The target was a NifB/NifX family molybdenum-iron cluster-binding protein from Sulfuricurvum sp.: MIIAMPIRTSSLDAALAPLFGNAKFFAFATDATQIDVIKMEQLGGRDVARTLIANNVDVLITSHLGLNPFALLKSYGIKVYFAGEERLTISDALKLFYANELAEVTSDNFDSLLGEHDHHGETHGHSHSHGHTCCTQHSHA

The starting binder was a nanobody of 115 residues: QLQLVESGGGLVQAGGSMRLSCAASRNVAGISVGWHRQAPGKQRELVAKIFRSITLYADSVKGRFTISRDNTKNTVYLQMNSLKVEDTAVYYCAARDPETLTTYWGQGTQVTVSS

The site spanned a target strand surface including Phe28, Thr30, Gln34, Asp36 and Ile38, and a helical patch including Arg50, Ile53, Ala54, Asn55 and Tyr76, along with loop residues Met1, Asn56 and Asp58. The nanobody's CDR2 lay against the strands, CDR1 met Asn55, and CDR3 covered the helical patch. Numbering is sequential along each chain and follows no antibody scheme. All structures and binding outcomes here were computed, and none was measured.

The first variant, I54L in CDR2, ranked better than the starting sequence. Binder Ile54 had rested against target Phe28 and Asp36. Leucine kept both and also reached Ala29, Thr30, Gln34 and Ile35. The two side chains are isomers, so moving the branch one carbon away from the backbone probably gave a closer fit to the strands. This variant became the parent sequence, the best design so far and the basis for further substitutions.

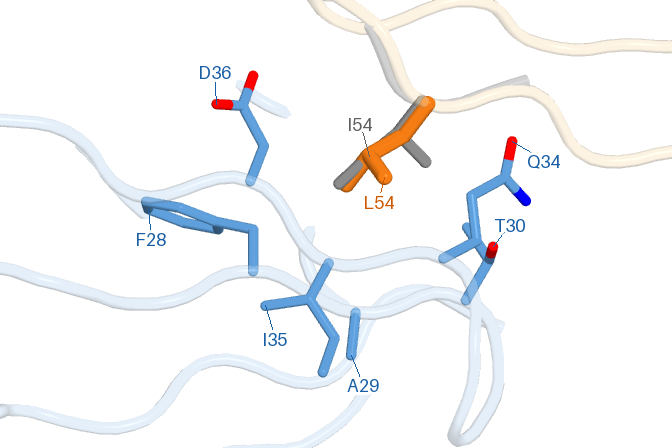
I54L beside target Phe28, Thr30, Gln34 and Asp36, with the old side chain gray, the new one orange and target residues blue. Each close-up shows one of several predicted models, with close polar atoms joined by dashes; some don't hold up in repeat predictions, and the text doesn't count them.

P98A, in CDR3, scored below the parent sequence. Proline and alanine alike only grazed target Arg50 and Ala54, so the contacts did not explain the drop. Proline restricts the backbone and may have helped to shape the loop. It stayed in place.

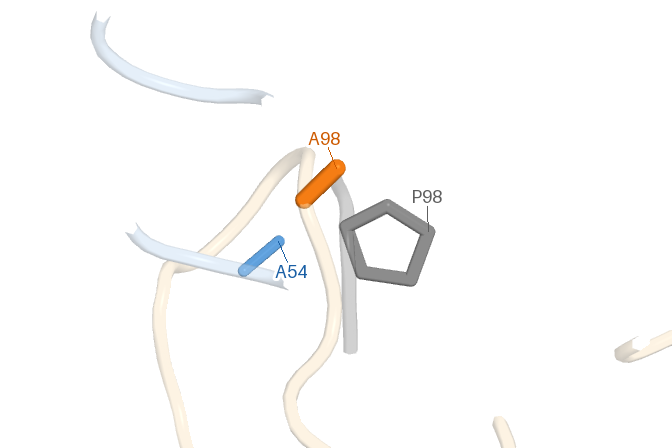
P98A next to target Ala54.

Combining G30L in CDR1 with L101I in CDR3 had a strongly negative predicted effect. Binder Gly30 had been at the fringe of target Asn55, while Leu101 had nestled among Arg50, Ile53, Ala54 and Tyr76. The variant could not be placed reliably on the target. Either added bulk at position 30 or altered branching at 101 could have been responsible, and neither was kept.

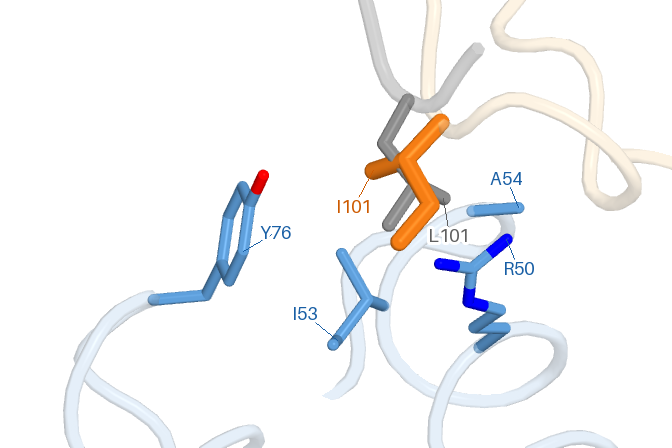
L101I among target Arg50, Ile53, Ala54 and Tyr76.

L54V ranked far worse than the parent sequence and gave no trustworthy model of the complex. Valine is shorter than leucine and, like isoleucine, branches next to the backbone. It probably could not cover the target surface between Phe28 and Gln34 as binder Leu54 had. Hydrophobic character alone appeared insufficient here, and leucine remained.

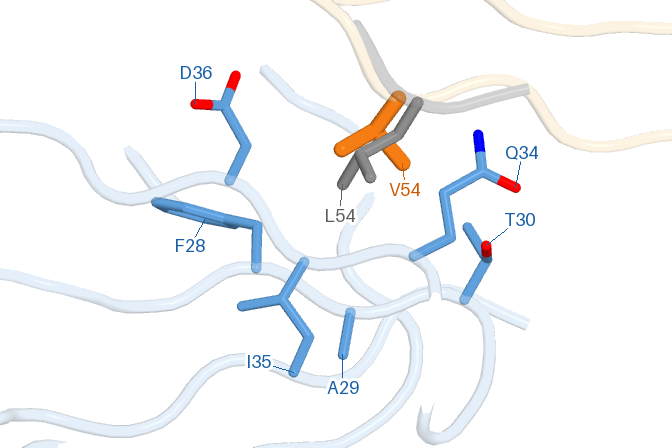
L54V facing target Phe28, Thr30, Gln34 and Asp36.

A variant carrying L54N, T55S and R96L scored far below the parent sequence and was set aside. Its bound arrangement was uncertain, so only the old contacts could be read. Binder Leu54 had covered the strands, Thr55 had made a backbone hydrogen bond to target Gln34, and Arg96 had hydrogen-bonded to target Asn56 and the Ile53 backbone. With both sides of the interface altered, no single substitution could be blamed.

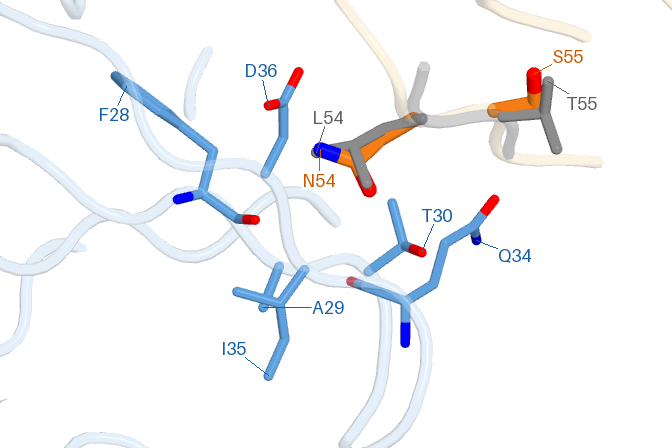
L54N and T55S laid onto the parent's pose, near target Phe28, Thr30, Gln34 and Asp36.

K49H with R52L, both in CDR2, left the ranking essentially unchanged. Binder Lys49 had touched target Ile2 and hydrogen-bonded to the Asn56 backbone, whereas histidine simply leaned on Asn56. Leu52 lay against target Asp36 and Ile38 just as arginine had, suggesting that nonpolar carbons could do much of that job. A new hydrogen bond from binder Ser32 to target Asn56 may have offset the losses. The parent sequence was retained.

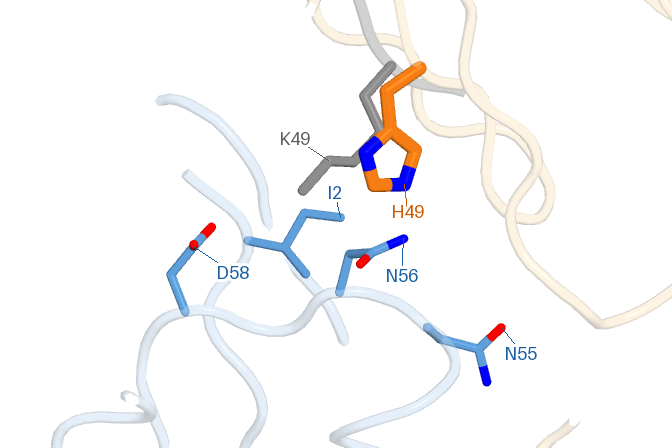
K49H with target Ile2, Asn55, Asn56 and Asp58.

The pair L56S and P98A ranked far better than the parent sequence. In CDR2, binder Leu56 had only rested against target Met1, while serine kept that contact and added a hydrogen bond to its backbone. Ala98 remained at the margin of the helical patch. Elsewhere, binder Ser32 gained a hydrogen bond to target Asn56 and binder Arg96 reached Tyr76, although CDR2 lost hydrogen bonds to Gln34 and Asp36.

Because P98A alone had scored below this same parent, the gain pointed to Ser56, at least in the company of Ala98. A small side chain with a hydroxyl plausibly suited the polar backbone at the target's chain end. Both substitutions entered the parent sequence.

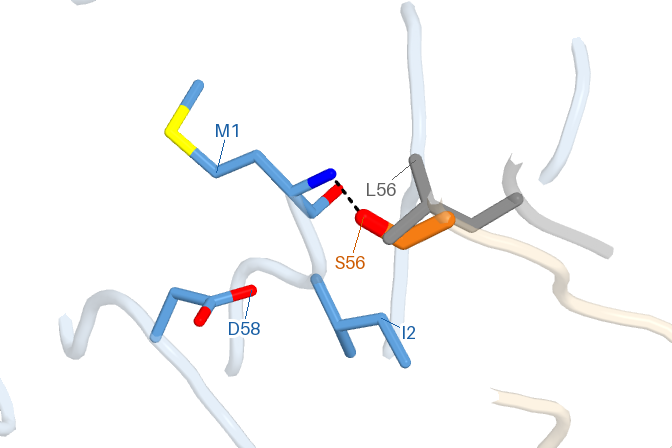
L56S beside target Met1, Ile2 and Asp58.

S32K together with A98T was expected to hurt binding greatly and was not kept. In CDR1, binder Ser32 had fitted against target Asn55 and Asn56, hydrogen-bonding to both, while Ala98 had made only glancing contact with the helix. No dependable complex emerged for the variant. A long, charged lysine may have crowded the asparagines, although a contribution from threonine could not be excluded.

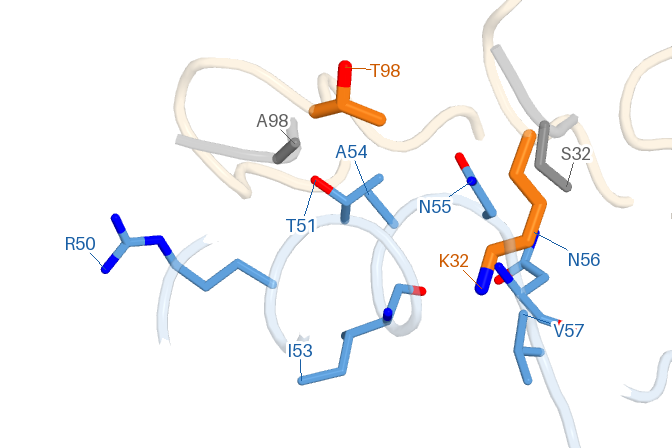
S32K and A98T laid onto the parent's pose, near target Arg50, Thr51, Ala54, Asn55 and Asn56.

S32Q on its own scored far below the parent sequence. Glutamine still touched and hydrogen-bonded to target Asn55 and Asn56, while binder Lys49 lost its packing against Asn56. Such modest changes did not account well for so large a drop. One reading, consistent with the lysine variant too, was that this position had little room for a long side chain. Serine stayed.

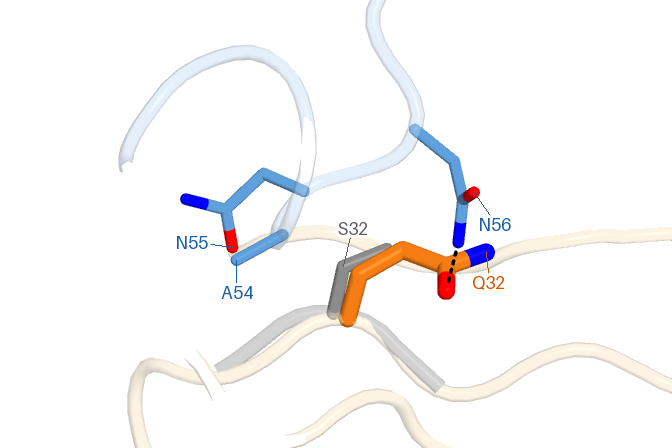
S32Q against target Ala54, Asn55 and Asn56.

For V28T, F51L and E99Q together, the predicted effect was positive. Binder position 28, in CDR1, had no lasting contact with the target before or after. In CDR2, Leu51 preserved phenylalanine's contacts with target Phe28 and Asn55 but gave up Ile38, so an aromatic ring was apparently dispensable. In CDR3, Gln99 made a backbone hydrogen bond to target Arg50, which glutamate had only brushed in the parent. The individual contributions were not separated, and all three substitutions passed into the parent sequence.

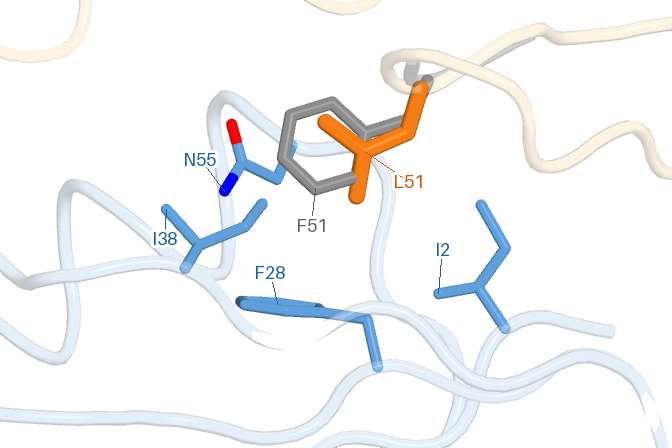
F51L among target Ile2, Phe28, Ile38 and Asn55.

L54H ranked worse than this new parent. Histidine retained most of leucine's neighbors, reached target Ile2, Ala29 and Ile35, and hydrogen-bonded to Thr30 and the Phe28 backbone. A richer set of contacts therefore did not guarantee a better design. A polar ring must shed water when it is buried, and the new bonds may not have repaid that cost. Leu54 was kept.

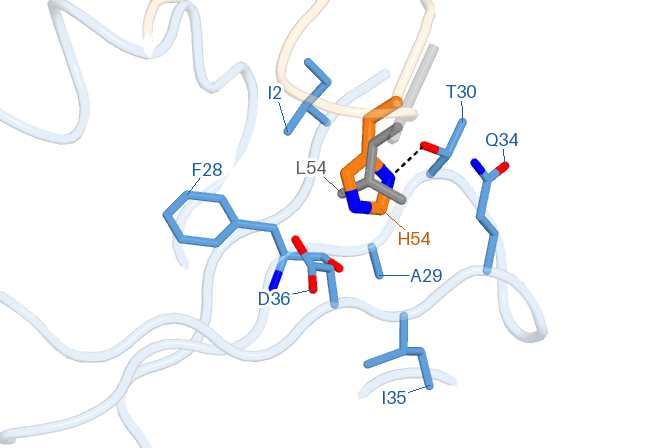
L54H with target Ile2, Phe28, Thr30, Gln34 and Asp36.

The variant with L51N and Q99H scored far below the parent sequence and was dropped. Binder Asn51 formed hydrogen bonds to target Asn55 but lost leucine's contact with Phe28. His99 preserved the backbone hydrogen bond to target Arg50. Loss of nonpolar cover over Phe28 was thus a plausible cause, though neither substitution was tested alone.

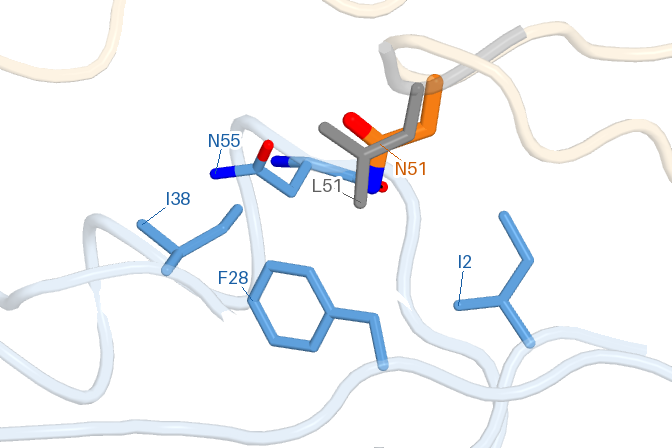
L51N near target Ile2, Phe28, Ile38 and Asn55.

L51T with R52F ranked about level with the parent sequence. Binder Thr51 also left target Phe28, instead touching Ile2 and hydrogen-bonding to the Asn55 backbone. Phe52 gave up arginine's salt bridge to target Asp36 but spread across Phe28, Asp36, Ile38 and Asn55. The ring may have supplied the cover that position 51 no longer provided, which would fit the contrast with the asparagine variant. Binder Ser53 also gained hydrogen bonds to Asp36. The pair was not carried forward.

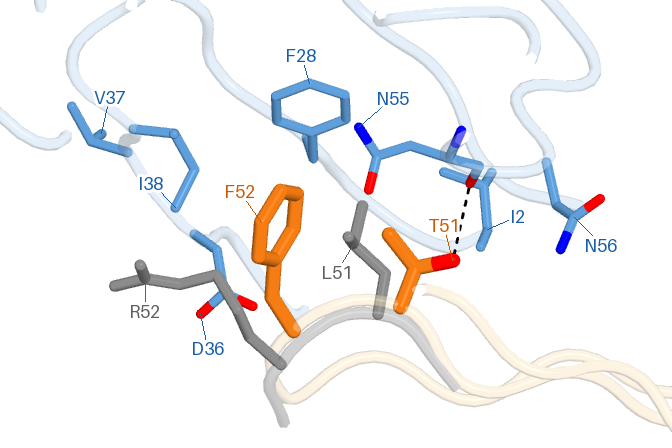
R52F and L51T with target Ile2, Phe28, Asp36, Ile38 and Asn55.

The predicted effect of R52Q, T55A and D97P was strongly negative. Binder Gln52 still touched target Ile38 but lost both the packing and the salt bridge with Asp36. Binder positions 55 and 97 only skimmed target Thr30 and Ala54, respectively, before and after. Losing Asp36 may have mattered, since leucine and phenylalanine at position 52 had both stayed against it, but proline could equally have distorted CDR3. The parent sequence stood.

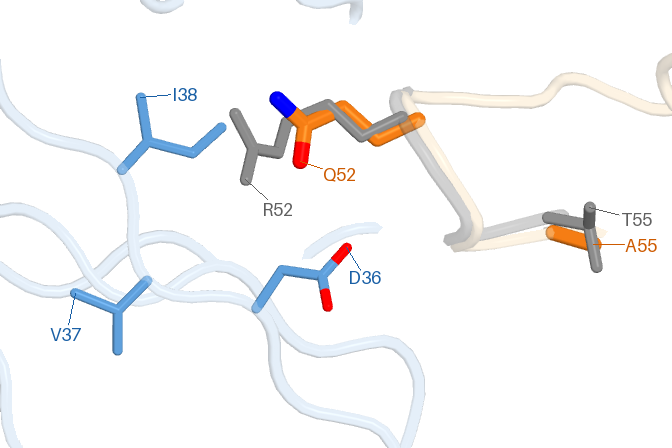
R52Q and T55A along target Asp36, Val37 and Ile38.

R96W, in CDR3, ranked far worse than the parent sequence and was rejected. Binder Arg96 had stretched along target Ile53, Ala54 and Tyr76, whereas the tryptophan variant had no reliable placement. Arginine's flexible chain can follow a surface while keeping its charge near water, and a broad, rigid indole probably could not occupy the same space.

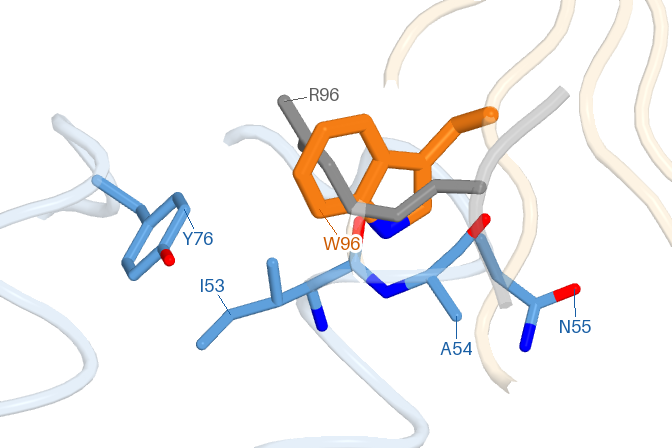
R96W beside target Ile53, Ala54, Asn55 and Tyr76.

The best design overall carried V28T, F51L, I54L, L56S, P98A and E99Q. It ranked far better than the start, and its interface was predicted with confidence. Its sequence was: QLQLVESGGGLVQAGGSMRLSCAASRNTAGISVGWHRQAPGKQRELVAKILRSLTSYADSVKGRFTISRDNTKNTVYLQMNSLKVEDTAVYYCAARDAQTLTTYWGQGTQVTVSS

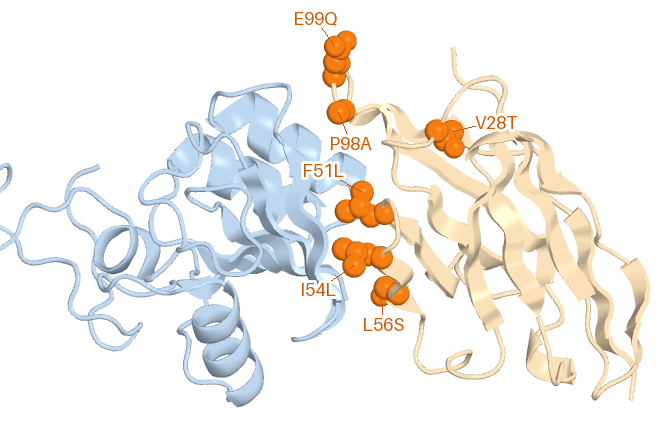
The whole final complex, with the target pale blue, the binder pale orange and side chains that differ from the start as orange spheres.

On the target's strands, the predictions favored well-shaped nonpolar side chains from CDR2. Leucine was the best residue tried at binder position 54, ahead of isoleucine, valine and histidine. Leu51 shared the cover of target Phe28, while Arg52 lay against Ile38 and formed a salt bridge with Asp36. That charge appeared replaceable, since leucine or phenylalanine at position 52 was tolerated within paired substitutions.

Around the target's loops, the predictions favored small polar residues, with binder Ser56 bonding to the Met1 backbone and Ser32 fitting against Asn55 and Asn56. Binder Lys49 added links to target Asn56 and Asp58. On the helical patch, the preferred design used binder Arg96 and Leu101 against Ile53 and Tyr76, with a backbone hydrogen bond from Gln99 to target Arg50.

The changes most clearly expected to hurt binding were a long side chain at binder position 32, a shorter or polar one at 54, and a bulky ring at 96. More tentatively, the predictions also disfavored uncovering target Phe28 or Asp36. Extra hydrogen bonds were no dependable substitute for a side chain of suitable size and shape.